Side-chain swaps in a minibinder against a DUF4440 domain-containing protein

The starting design was a helical minibinder of 82 residues, modelled with its second helix lying against a DUF4440 domain-containing protein from Actinomycetes. Every structure and binding outcome described here came from computational prediction, and none was measured.

Target sequence: MRNRHLTLPTPTAGTVTTSDDDQDRAALDALLRRQEQAWADKDGAAFAATFAKDADLVTFNGDYLRTREAIAQGMQYYFDHYIEDTTLRTLDEHVRFVNRRTAVVVRTTCQLPAGESECRAGSESVNTNVLTKKNGIWLQQSFQNTRKTALPRS

Starting binder sequence: DAAILRELRSTPEGERFVRRLRARARRNAPAARSGDPAPVLSSLREQMARIQPGGAELFDRLSRHFSSPSEQAAFLRRLARQ

The two are predicted to dock like this:
Amino acid sequence: MRNRHLTLPTPTAGTVTTSDDDQDRAALDALLRRQEQAWADKDGAAFAATFAKDADLVTFNGDYLRTREAIAQGMQYYFDHYIEDTTLRTLDEHVRFVNRRTAVVVRTTCQLPAGESECRAGSESVNTNVLTKKNGIWLQQSFQNTRKTALPRS
Amino acid sequence: DAAILRELRSTPEGERFVRRLRARARRNAPAARSGDPAPVLSSLREQMARIQPGGAELFDRLSRHFSSPSEQAAFLRRLARQ
């Protein structure tokens, strides 16, 4: 009796490492690296270009920037007035695909001053990022940034 | 164009300066085309000074490369298009 393969194996993540899965991971990586470069360049428009047109961003201090245009203008203001000569350093990054068209990325980042070997004290943040693929293109849909802080003392 | 950019890009500080200047020139390129370029050049100098240590000095070095504000403005428009 032919019962070999009758236990119909559902494709597992390990055995279905197609070029599509590799392409999606590479595209997400490239997108996030473009965001980091825009930070280093102090370029609000390039930063916002990594977001969908109707995306939202919540800054570490709670400013809610809704739309690519608002993200460009708001981030440019922060780059002009508050973000010193720093780059973003990614300390940890976890990518989870909810489905083929939606990913959640949680990063821990900090701000590295130019010419230094350690991040600025108090600059460590954890951010949650929802990204979607539409027409083969990944963009950020929602980004929430939280600055690590100690719990209040009594 | 190539000589001054190569000189500026020879240090990490200069490389950052050129990248940041290009981004800001892209934002200001339409204004740089009309009329007197001096206000736009002054604004760009102030911006570079604010966002990067030594930015004003690097901007002044760039300015001395050109014989006129109009030539510098034309250079910035070319840089913006890269």
């Amino acid at each position: 009796m032919r019962n070999r393969h009758l236990t119909l194996p559902t494709p597992t993540a390990g055995t279905v490492t197609t070029s599509d899965d590799d392409q999606d991971r590479a595209a997400l990586d490239a997108l996030l690296r473009r965001q980091e470069q825009a930070w280093a360049d102090k370029d609000g428009a390039a930063f916002a270009a990594t977001f969908a047109k109707d995306a939202d961003l919540v800054t570490f201090n709670g400013d809610y920037l809704r739309t690519r245009e608002a993200i460009a203008q708001g981030m440019q203001y922060y780059f002009d007035h508050y973000i010193e000569d720093t780059t973003l350093r990614t300390l940890d990054e976890h990518v989870r695909f909810v489905n083929r068209r939606t990913a959640v990325v949680v990063r821990t980042t900090c701000q590295l001053p130019a010419g230094e070997s350690e991040c600025r004290a108090g600059s460590e943040s954890v951010n949650t990022n929802v990204l979607t693929k539409k027409n083969g293109i990944w963009l950020q849909q929602s980004f929430q940034n939280t600055r690590k802080t100690a719990l209040p003392r009594s | 164009d190539a000589a001054i950019l190569r000189e500026l890009r020879s240090t990490p500080e200069g490389e950052r300066f050129v990248r940041r200047l290009r981004a800001r020139a892209r934002r200001n390129a339409p204004a740089a085309r009309s009329g007197d370029p001096a206000p736009v050049l002054s604004s760009l100098r102030e911006q570079m000074a604010r966002i990067q240590p030594g930015g004003a000095e690097l901007f002044d070095r760039l300015s001395r490369h050109f014989s006129s504000p109009s030539e510098q403005a034309a250079f910035l428009r070319r840089l913006a298009r890269q």

The binder faced a largely acidic patch, formed by the target's Asp41, Asp43, Asp80 and Asp85 together with the positively charged Lys42. Its second helix presented Arg16, Arg19, Arg20, Ala23 and Arg24, along with Arg27, which hydrogen-bonded to target Gln76. Its third helix added Arg50 and Ile51, and the following loop added Pro53. Every swap below was made in the binder, and the starting design served as the first running best.

The first variant changed Arg24 to Glu. The arginine had hydrogen-bonded to the backbone of target Lys42 and formed a salt bridge with target Asp80. With this swap present, the binder's hold was predicted to loosen sharply. No reliable bound arrangement emerged. Glutamate cannot donate that hydrogen bond, and its negative charge probably repelled Asp80.

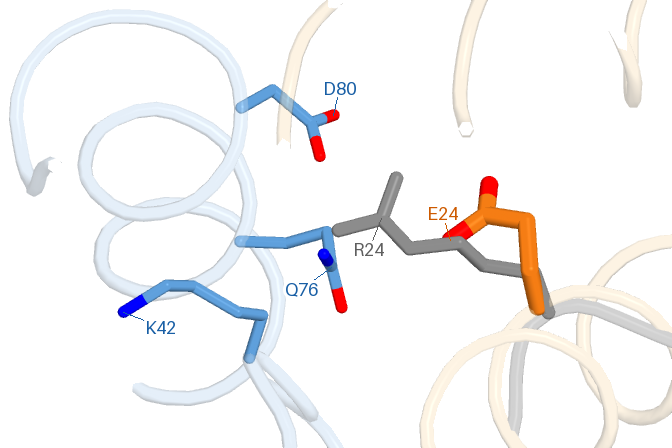
Arg24 to Glu laid onto the earlier pose, with the old side chain in gray, the new one in orange, and target Lys42, Gln76 and Asp80 in blue. Dashes in these pictures mark polar contacts in a single prediction; the text follows the consensus of the predictions, so the two can differ.

The next variant combined Arg20 to Leu with Arg50 to Asn. Arg20 had hydrogen-bonded to the target's Ala40 backbone, lain against Asp41 and the like-charged Lys42, and paired with Asp85. Arg50 had hydrogen-bonded to the backbone of target Asp80. The predicted effect on binding was a large impairment. The binder could not be placed with confidence, perhaps because shorter, neutral side chains could not keep those polar links, though either swap might have been responsible.

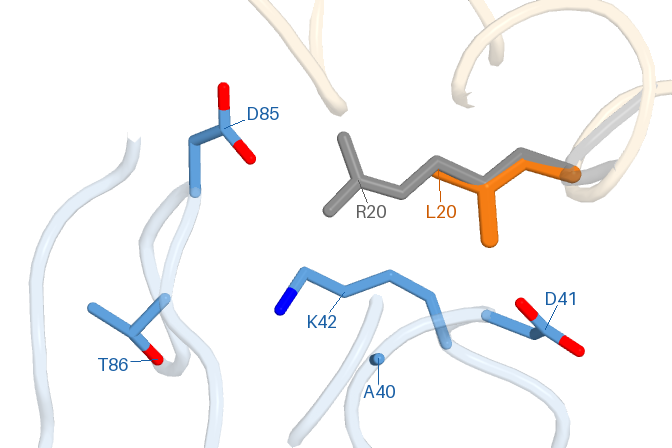
Arg20 to Leu laid onto the earlier pose, beside target Ala40, Asp41, Lys42 and Asp85.

Arg19 to Glu was then paired with Arg20 to Phe. Arg19 had rested against target Gln37 and Asp41, forming a salt bridge with the latter, while Arg20 reached from target Ala40 to Asp85. This mutant was classed as strongly reducing predicted affinity. Its contacts were uncertain. An acid beside Asp41 and a ring unable to form a salt bridge were both plausible causes.

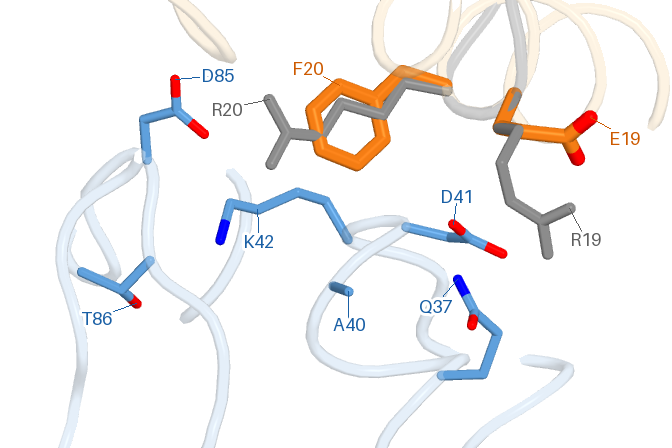
Arg19 to Glu and Arg20 to Phe laid onto the earlier pose, near target Gln37, Asp41, Lys42 and Asp85.

Another variant changed Arg16 to Val and Arg24 to Val, replacing the salt-bridge partners of target Asp85 and Asp80, respectively. With both valines present, the modelled hold became far looser, and no dependable pose was found. Valine is short, uncharged and poorly suited to helices, so lost attraction and a less stable second helix may both have contributed.

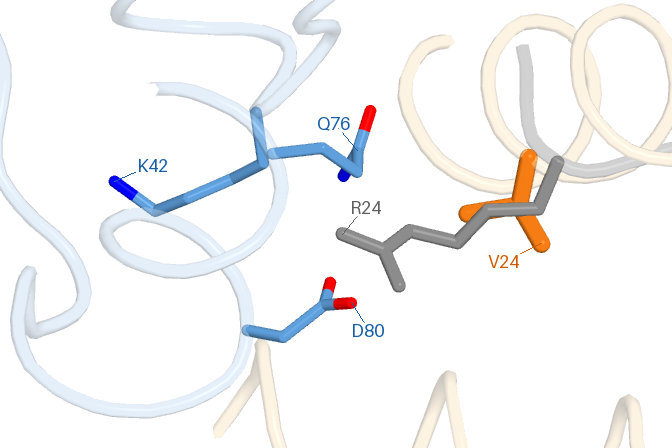
Arg24 to Val laid onto the earlier pose, near target Lys42, Gln76 and Asp80.

Arg50 to His, made alone, altered the residue that had bonded to the backbone of target Asp80. The prediction was a severe impairment of binding, with no clear placement on the target. Histidine is shorter than arginine and mostly neutral, which suggested that reach or positive charge mattered here.

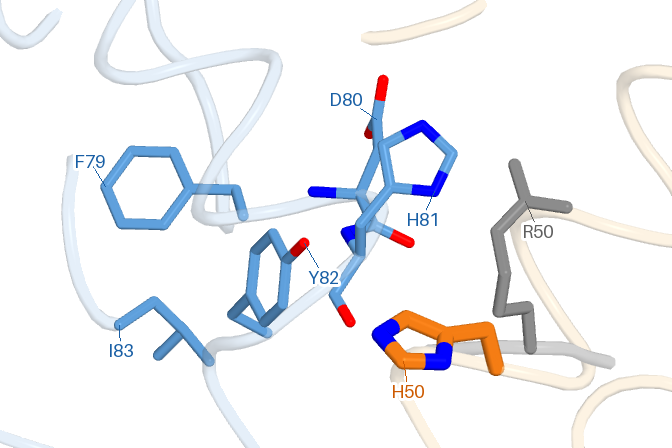
Arg50 to His, with target Phe79, Asp80 and His81.

Arg19 to Lys came with Ile51 to Trp. Arg19 had touched target Gln37 and Asp41, and Ile51 had leaned on target Lys42. The pair was classed as greatly lowering computed affinity, and the bound geometry was unresolved. Since lysine kept the charge, crowding by the bulky tryptophan was a tempting explanation, but a specific need for arginine at position 19 could not be excluded.

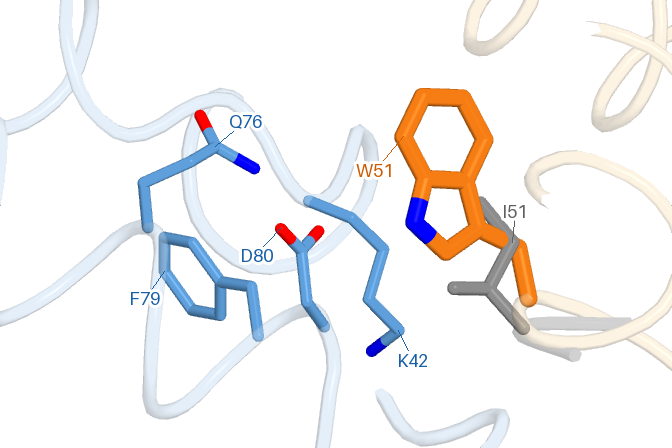
Ile51 to Trp laid onto the earlier pose, among target Lys42, Gln76, Phe79 and Asp80.

Ile51 to Glu and Pro53 to Arg replaced residues that had rested on target Lys42 and Asp85, respectively. Given these swaps, the hold was expected to weaken greatly. Although each offered a charge opposite to that of its target neighbor, no convincing complex resulted. Isoleucine may have suited the hydrocarbon stem of Lys42, whereas glutamate brought negative charge near target Asp80. The part played by Arg53 was not separable.

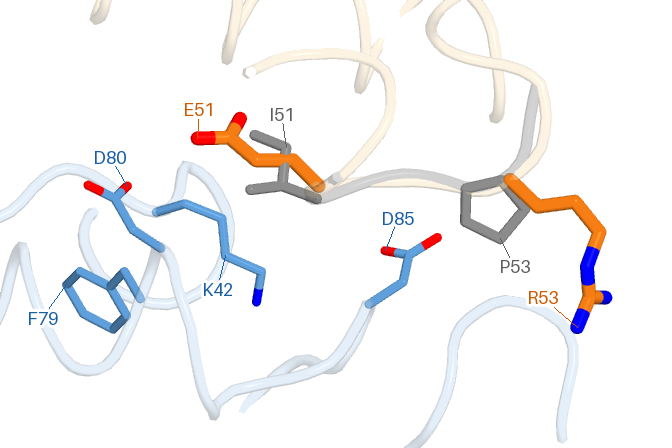
Ile51 to Glu and Pro53 to Arg laid onto the earlier pose, with target Lys42, Phe79, Asp80 and Asp85.

Ala32 to Leu changed a second-helix residue that had no consistent contact with the target. The predicted effect on binding was an improvement, and this variant became the running best. Leucine made no lasting contact either, so the interface did not explain the gain. Better packing within the binder was one possibility.

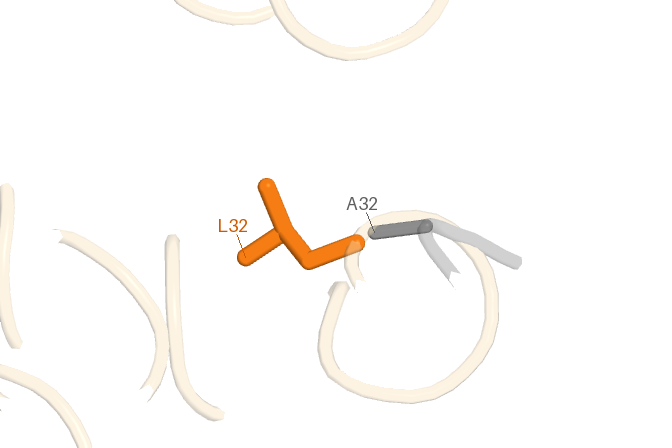
Ala32 to Leu, with no target residue near enough to be drawn.

On that background, Pro39 to Gln was combined with Arg50 to Lys. Both lay in the third helix, where Pro39 had no regular target partner and Arg50 bonded to the backbone of target Asp80. The mutant was predicted to be affinity-reducing and was not kept. Neither new residue engaged the target steadily. The lost hydrogen bond might have mattered, as might a change in the helix around position 39.

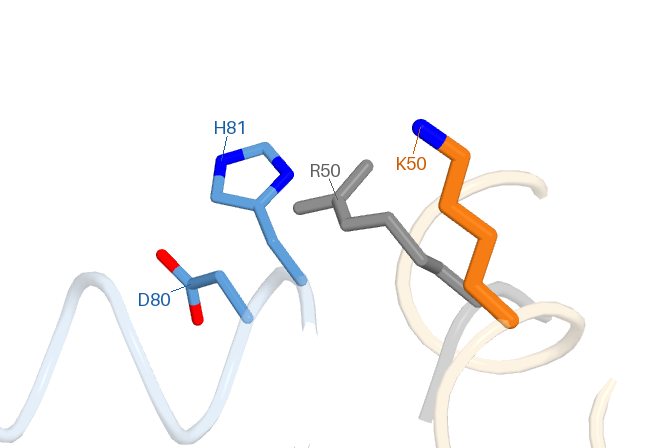
Arg50 to Lys, beside target Asp80 and His81.

The following variant carried Ser42 to Ala and Pro53 to His. The binder's Ser42, in the third helix, had no stable target contact, while Pro53 lay against target Asp85. With these swaps present, the hold was predicted to tighten, and both joined Leu32 in the running best. Ala42 still lacked a target partner, but the backbone of His53 hydrogen-bonded to Asp85, and binder Gln52 settled against the same aspartate. Proline has no backbone NH, so replacing it probably supplied a donor. Alanine may also have steadied the helix, and the credit could not be divided.

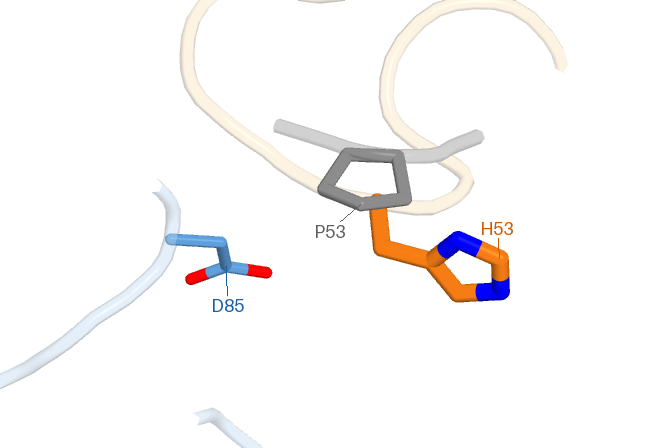
Pro53 to His, beside target Asp85.

Arg50 to Lys was next made alone, in a design where the arginine only grazed target Asp80. For predicted binding it was a wash, and the running best kept Arg50. The lysine hydrogen-bonded to target His81. A long, positive side chain of either kind apparently sufficed here, although the changed background meant that the earlier loss could not simply be assigned to Gln39.

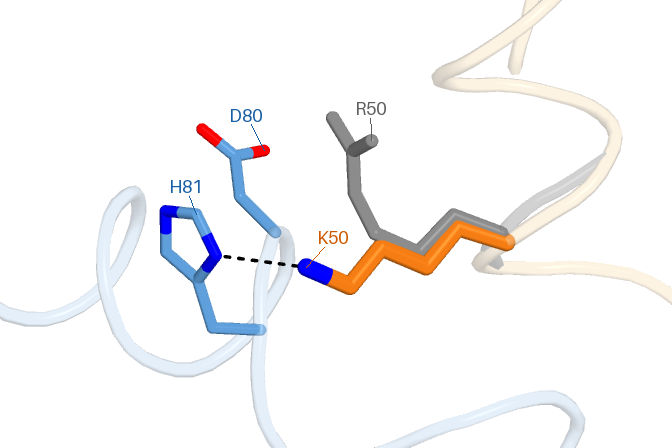
Arg50 to Lys, with target Asp80 and His81.

Ser10 to Ala altered a first-helix position with no persistent target contact. The mutant was classed as about neutral for predicted affinity, and Ser10 stayed. Alanine found no partner either, as seemed reasonable for a small change outside the interface.

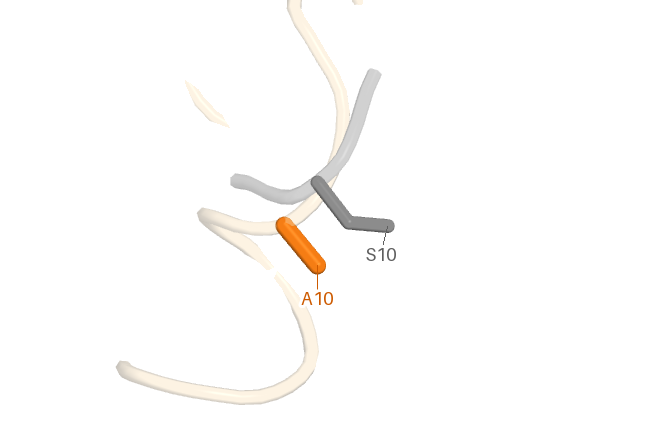
Ser10 to Ala, with no target residue close enough to appear.

Arg16 to Lys was paired with His53 to Lys. Arg16 by then only brushed target Asp85 and Ala114, while His53 bonded to Asp85 through its backbone. With both lysines present, the modelled hold tightened, and both were carried into the running best. Lys16 formed a salt bridge with Asp85, and Lys53 kept the backbone bond. The salt bridge, the added positive charge in the loop, or both could have accounted for the gain.

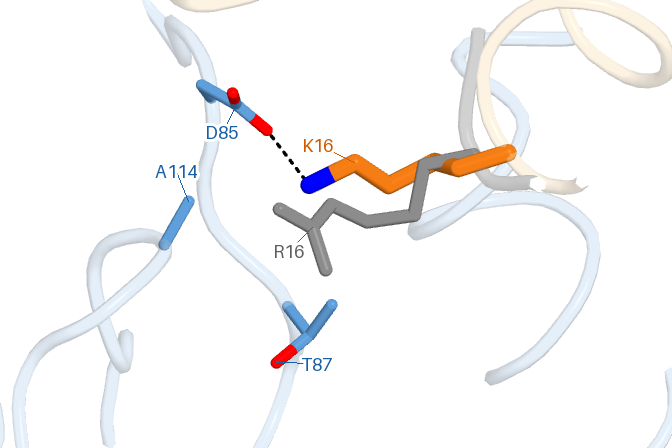
Arg16 to Lys, near target Asp85, Thr87 and Ala114.

Arg19 to Leu and Ile51 to Leu followed. Arg19 still met target Gln37 and Asp41. Ile51 rested on target Lys42 and now also shared a backbone-to-backbone hydrogen bond with target Asp85. The computed effect on binding was a large impairment, with no trustworthy pose. Leu19 could not form a salt bridge, and the different branching of Leu51 may have disturbed the fit.

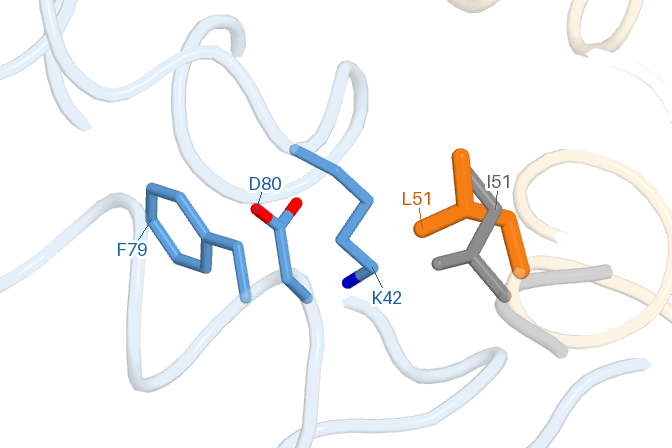
Ile51 to Leu laid onto the earlier pose, with target Lys42, Phe79 and Asp80.

Lys16 to Glu reversed the charge of a residue paired with target Asp85. This mutant was classed as sharply reducing predicted affinity, and its position on the target was uncertain. As a single swap, it pointed to position 16 itself, where an acid was probably repelled by Asp85 and perhaps by target Asp41.

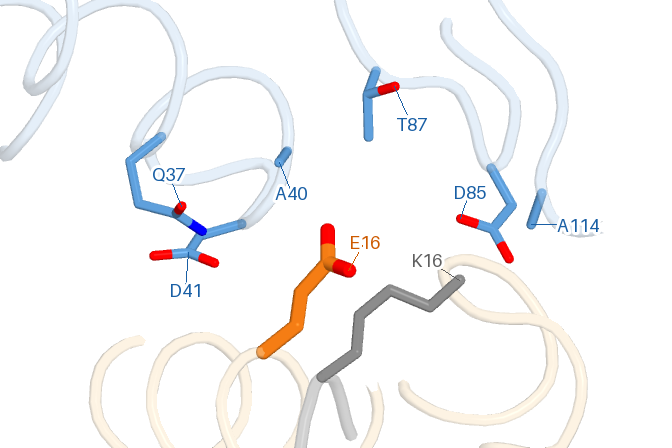
Lys16 to Glu, near target Gln37, Asp41, Asp85 and Ala114.

Ala23 to Asn was combined with Ile51 to Leu. Ala23 had sat against target Asp43, and Ile51 against target Lys42 and Asp85. With this pair in place, the hold was predicted to slacken greatly. No reliable contacts could be read. Asparagine may have been too large for the space beside Asp43, but Leu51 was again a possible cause.

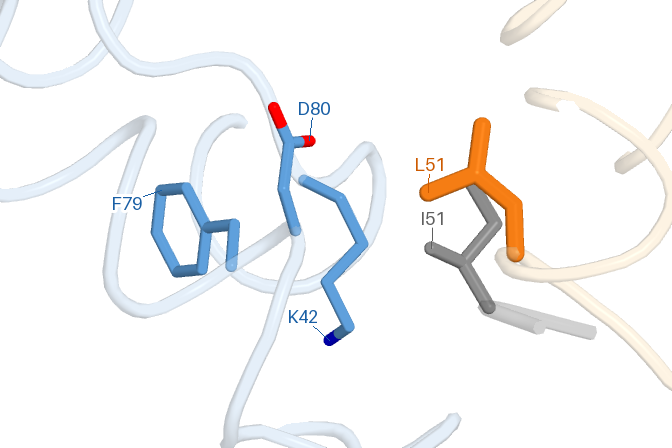
Ile51 to Leu, beside target Lys42, Phe79 and Asp80.

Arg24 to Val came with Ile51 to Met. Both old residues had touched target Lys42, with Arg24 also reaching target Asp80 and Ile51 target Asp85. The predicted result was a major impairment of binding, without a well-defined complex. Losing the arginine's polar links fitted the earlier results at position 24, so methionine's own effect remained unknown.

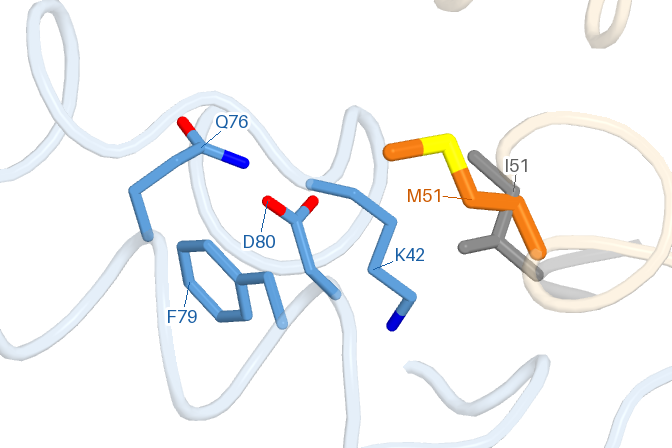
Ile51 to Met, among target Lys42, Gln76, Phe79 and Asp80.

Arg19 to Met and Arg24 to Gln replaced the salt-bridge partners of target Asp41 and Asp80, respectively. The mutant was classed as far lower in computed affinity and had no dependable pose. Both replacements were fairly long but neutral, suggesting that length could not stand in for charge at one or both sites.

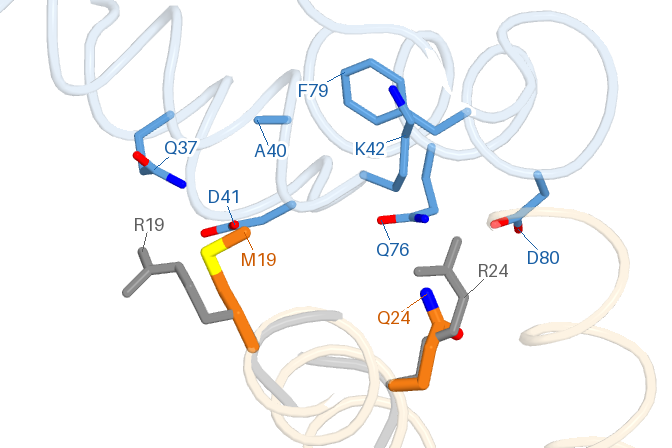
Arg19 to Met and Arg24 to Gln laid onto the earlier pose, with target Gln37, Asp41, Lys42 and Asp80.

Ser43 to Glu was paired with Ile51 to Val. The binder's Ser43, in the third helix, had no consistent target contact, while Ile51 met target Lys42 and Asp85. With these swaps present, the predicted hold loosened greatly. Glu43 gained no steady partner, and Val51 only skimmed the target's Lys42, Phe79, Asp80, Glu84 and Asp85, without the backbone hydrogen bond. Valine probably filled the site less well, although the added negative charge at position 43 could also have hurt.

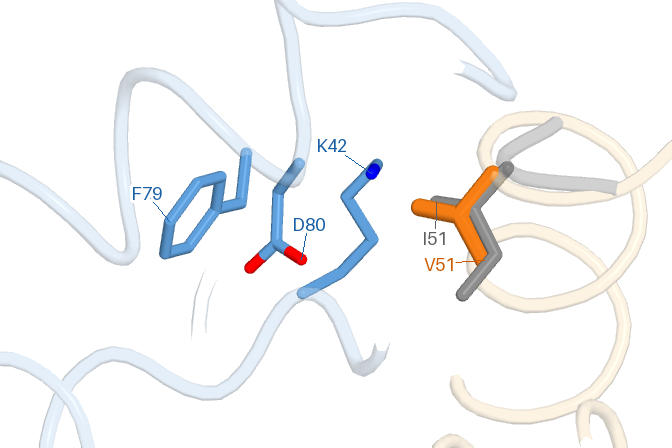
Ile51 to Val, beside target Lys42, Phe79 and Asp80.

The best design overall carried Arg16 to Lys, Ala32 to Leu, Ser42 to Ala and Pro53 to Lys, the last by way of histidine. Its predicted binding was far better than that of the start, and its interface was modelled with confidence.

Final binder sequence: DAAILRELRSTPEGEKFVRRLRARARRNAPALRSGDPAPVLASLREQMARIQKGGAELFDRLSRHFSSPSEQAAFLRRLARQ

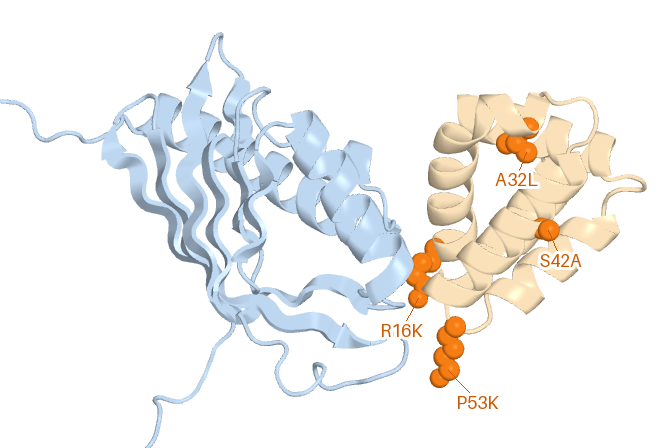
The whole final complex, with the target in pale blue, the binder in pale orange, and side chains that differ from the start as orange spheres.

Against this target, the predictions favored a positively charged helical face directed at the aspartates. Binder Lys16 and Arg20 paired with target Asp85, Arg19 with target Asp41, and Arg24 and Arg27 with target Asp80. Arg20 and Arg24 also bonded to the target backbone, while the small Ala23 fitted against target Asp43. The evidence on charge was most direct at positions 16 and 24, where a single acid sharply weakened predicted binding.

Beyond that helix, the predictions favored arginine or lysine at binder position 50, isoleucine at 51 against target Lys42, and a loop whose backbone could bond to target Asp85, with histidine or lysine in place of proline at 53. Leu32 helped without steady target contact, and Ala42 may have done so too. The predictions argued against acidic or neutral replacements for the basic interface residues and, less certainly, against enlarging Ala23 or altering Ile51. Every variant that changed Arg19, Arg20 or Ile51 fared far worse in the models, though none of those residues was ever swapped alone.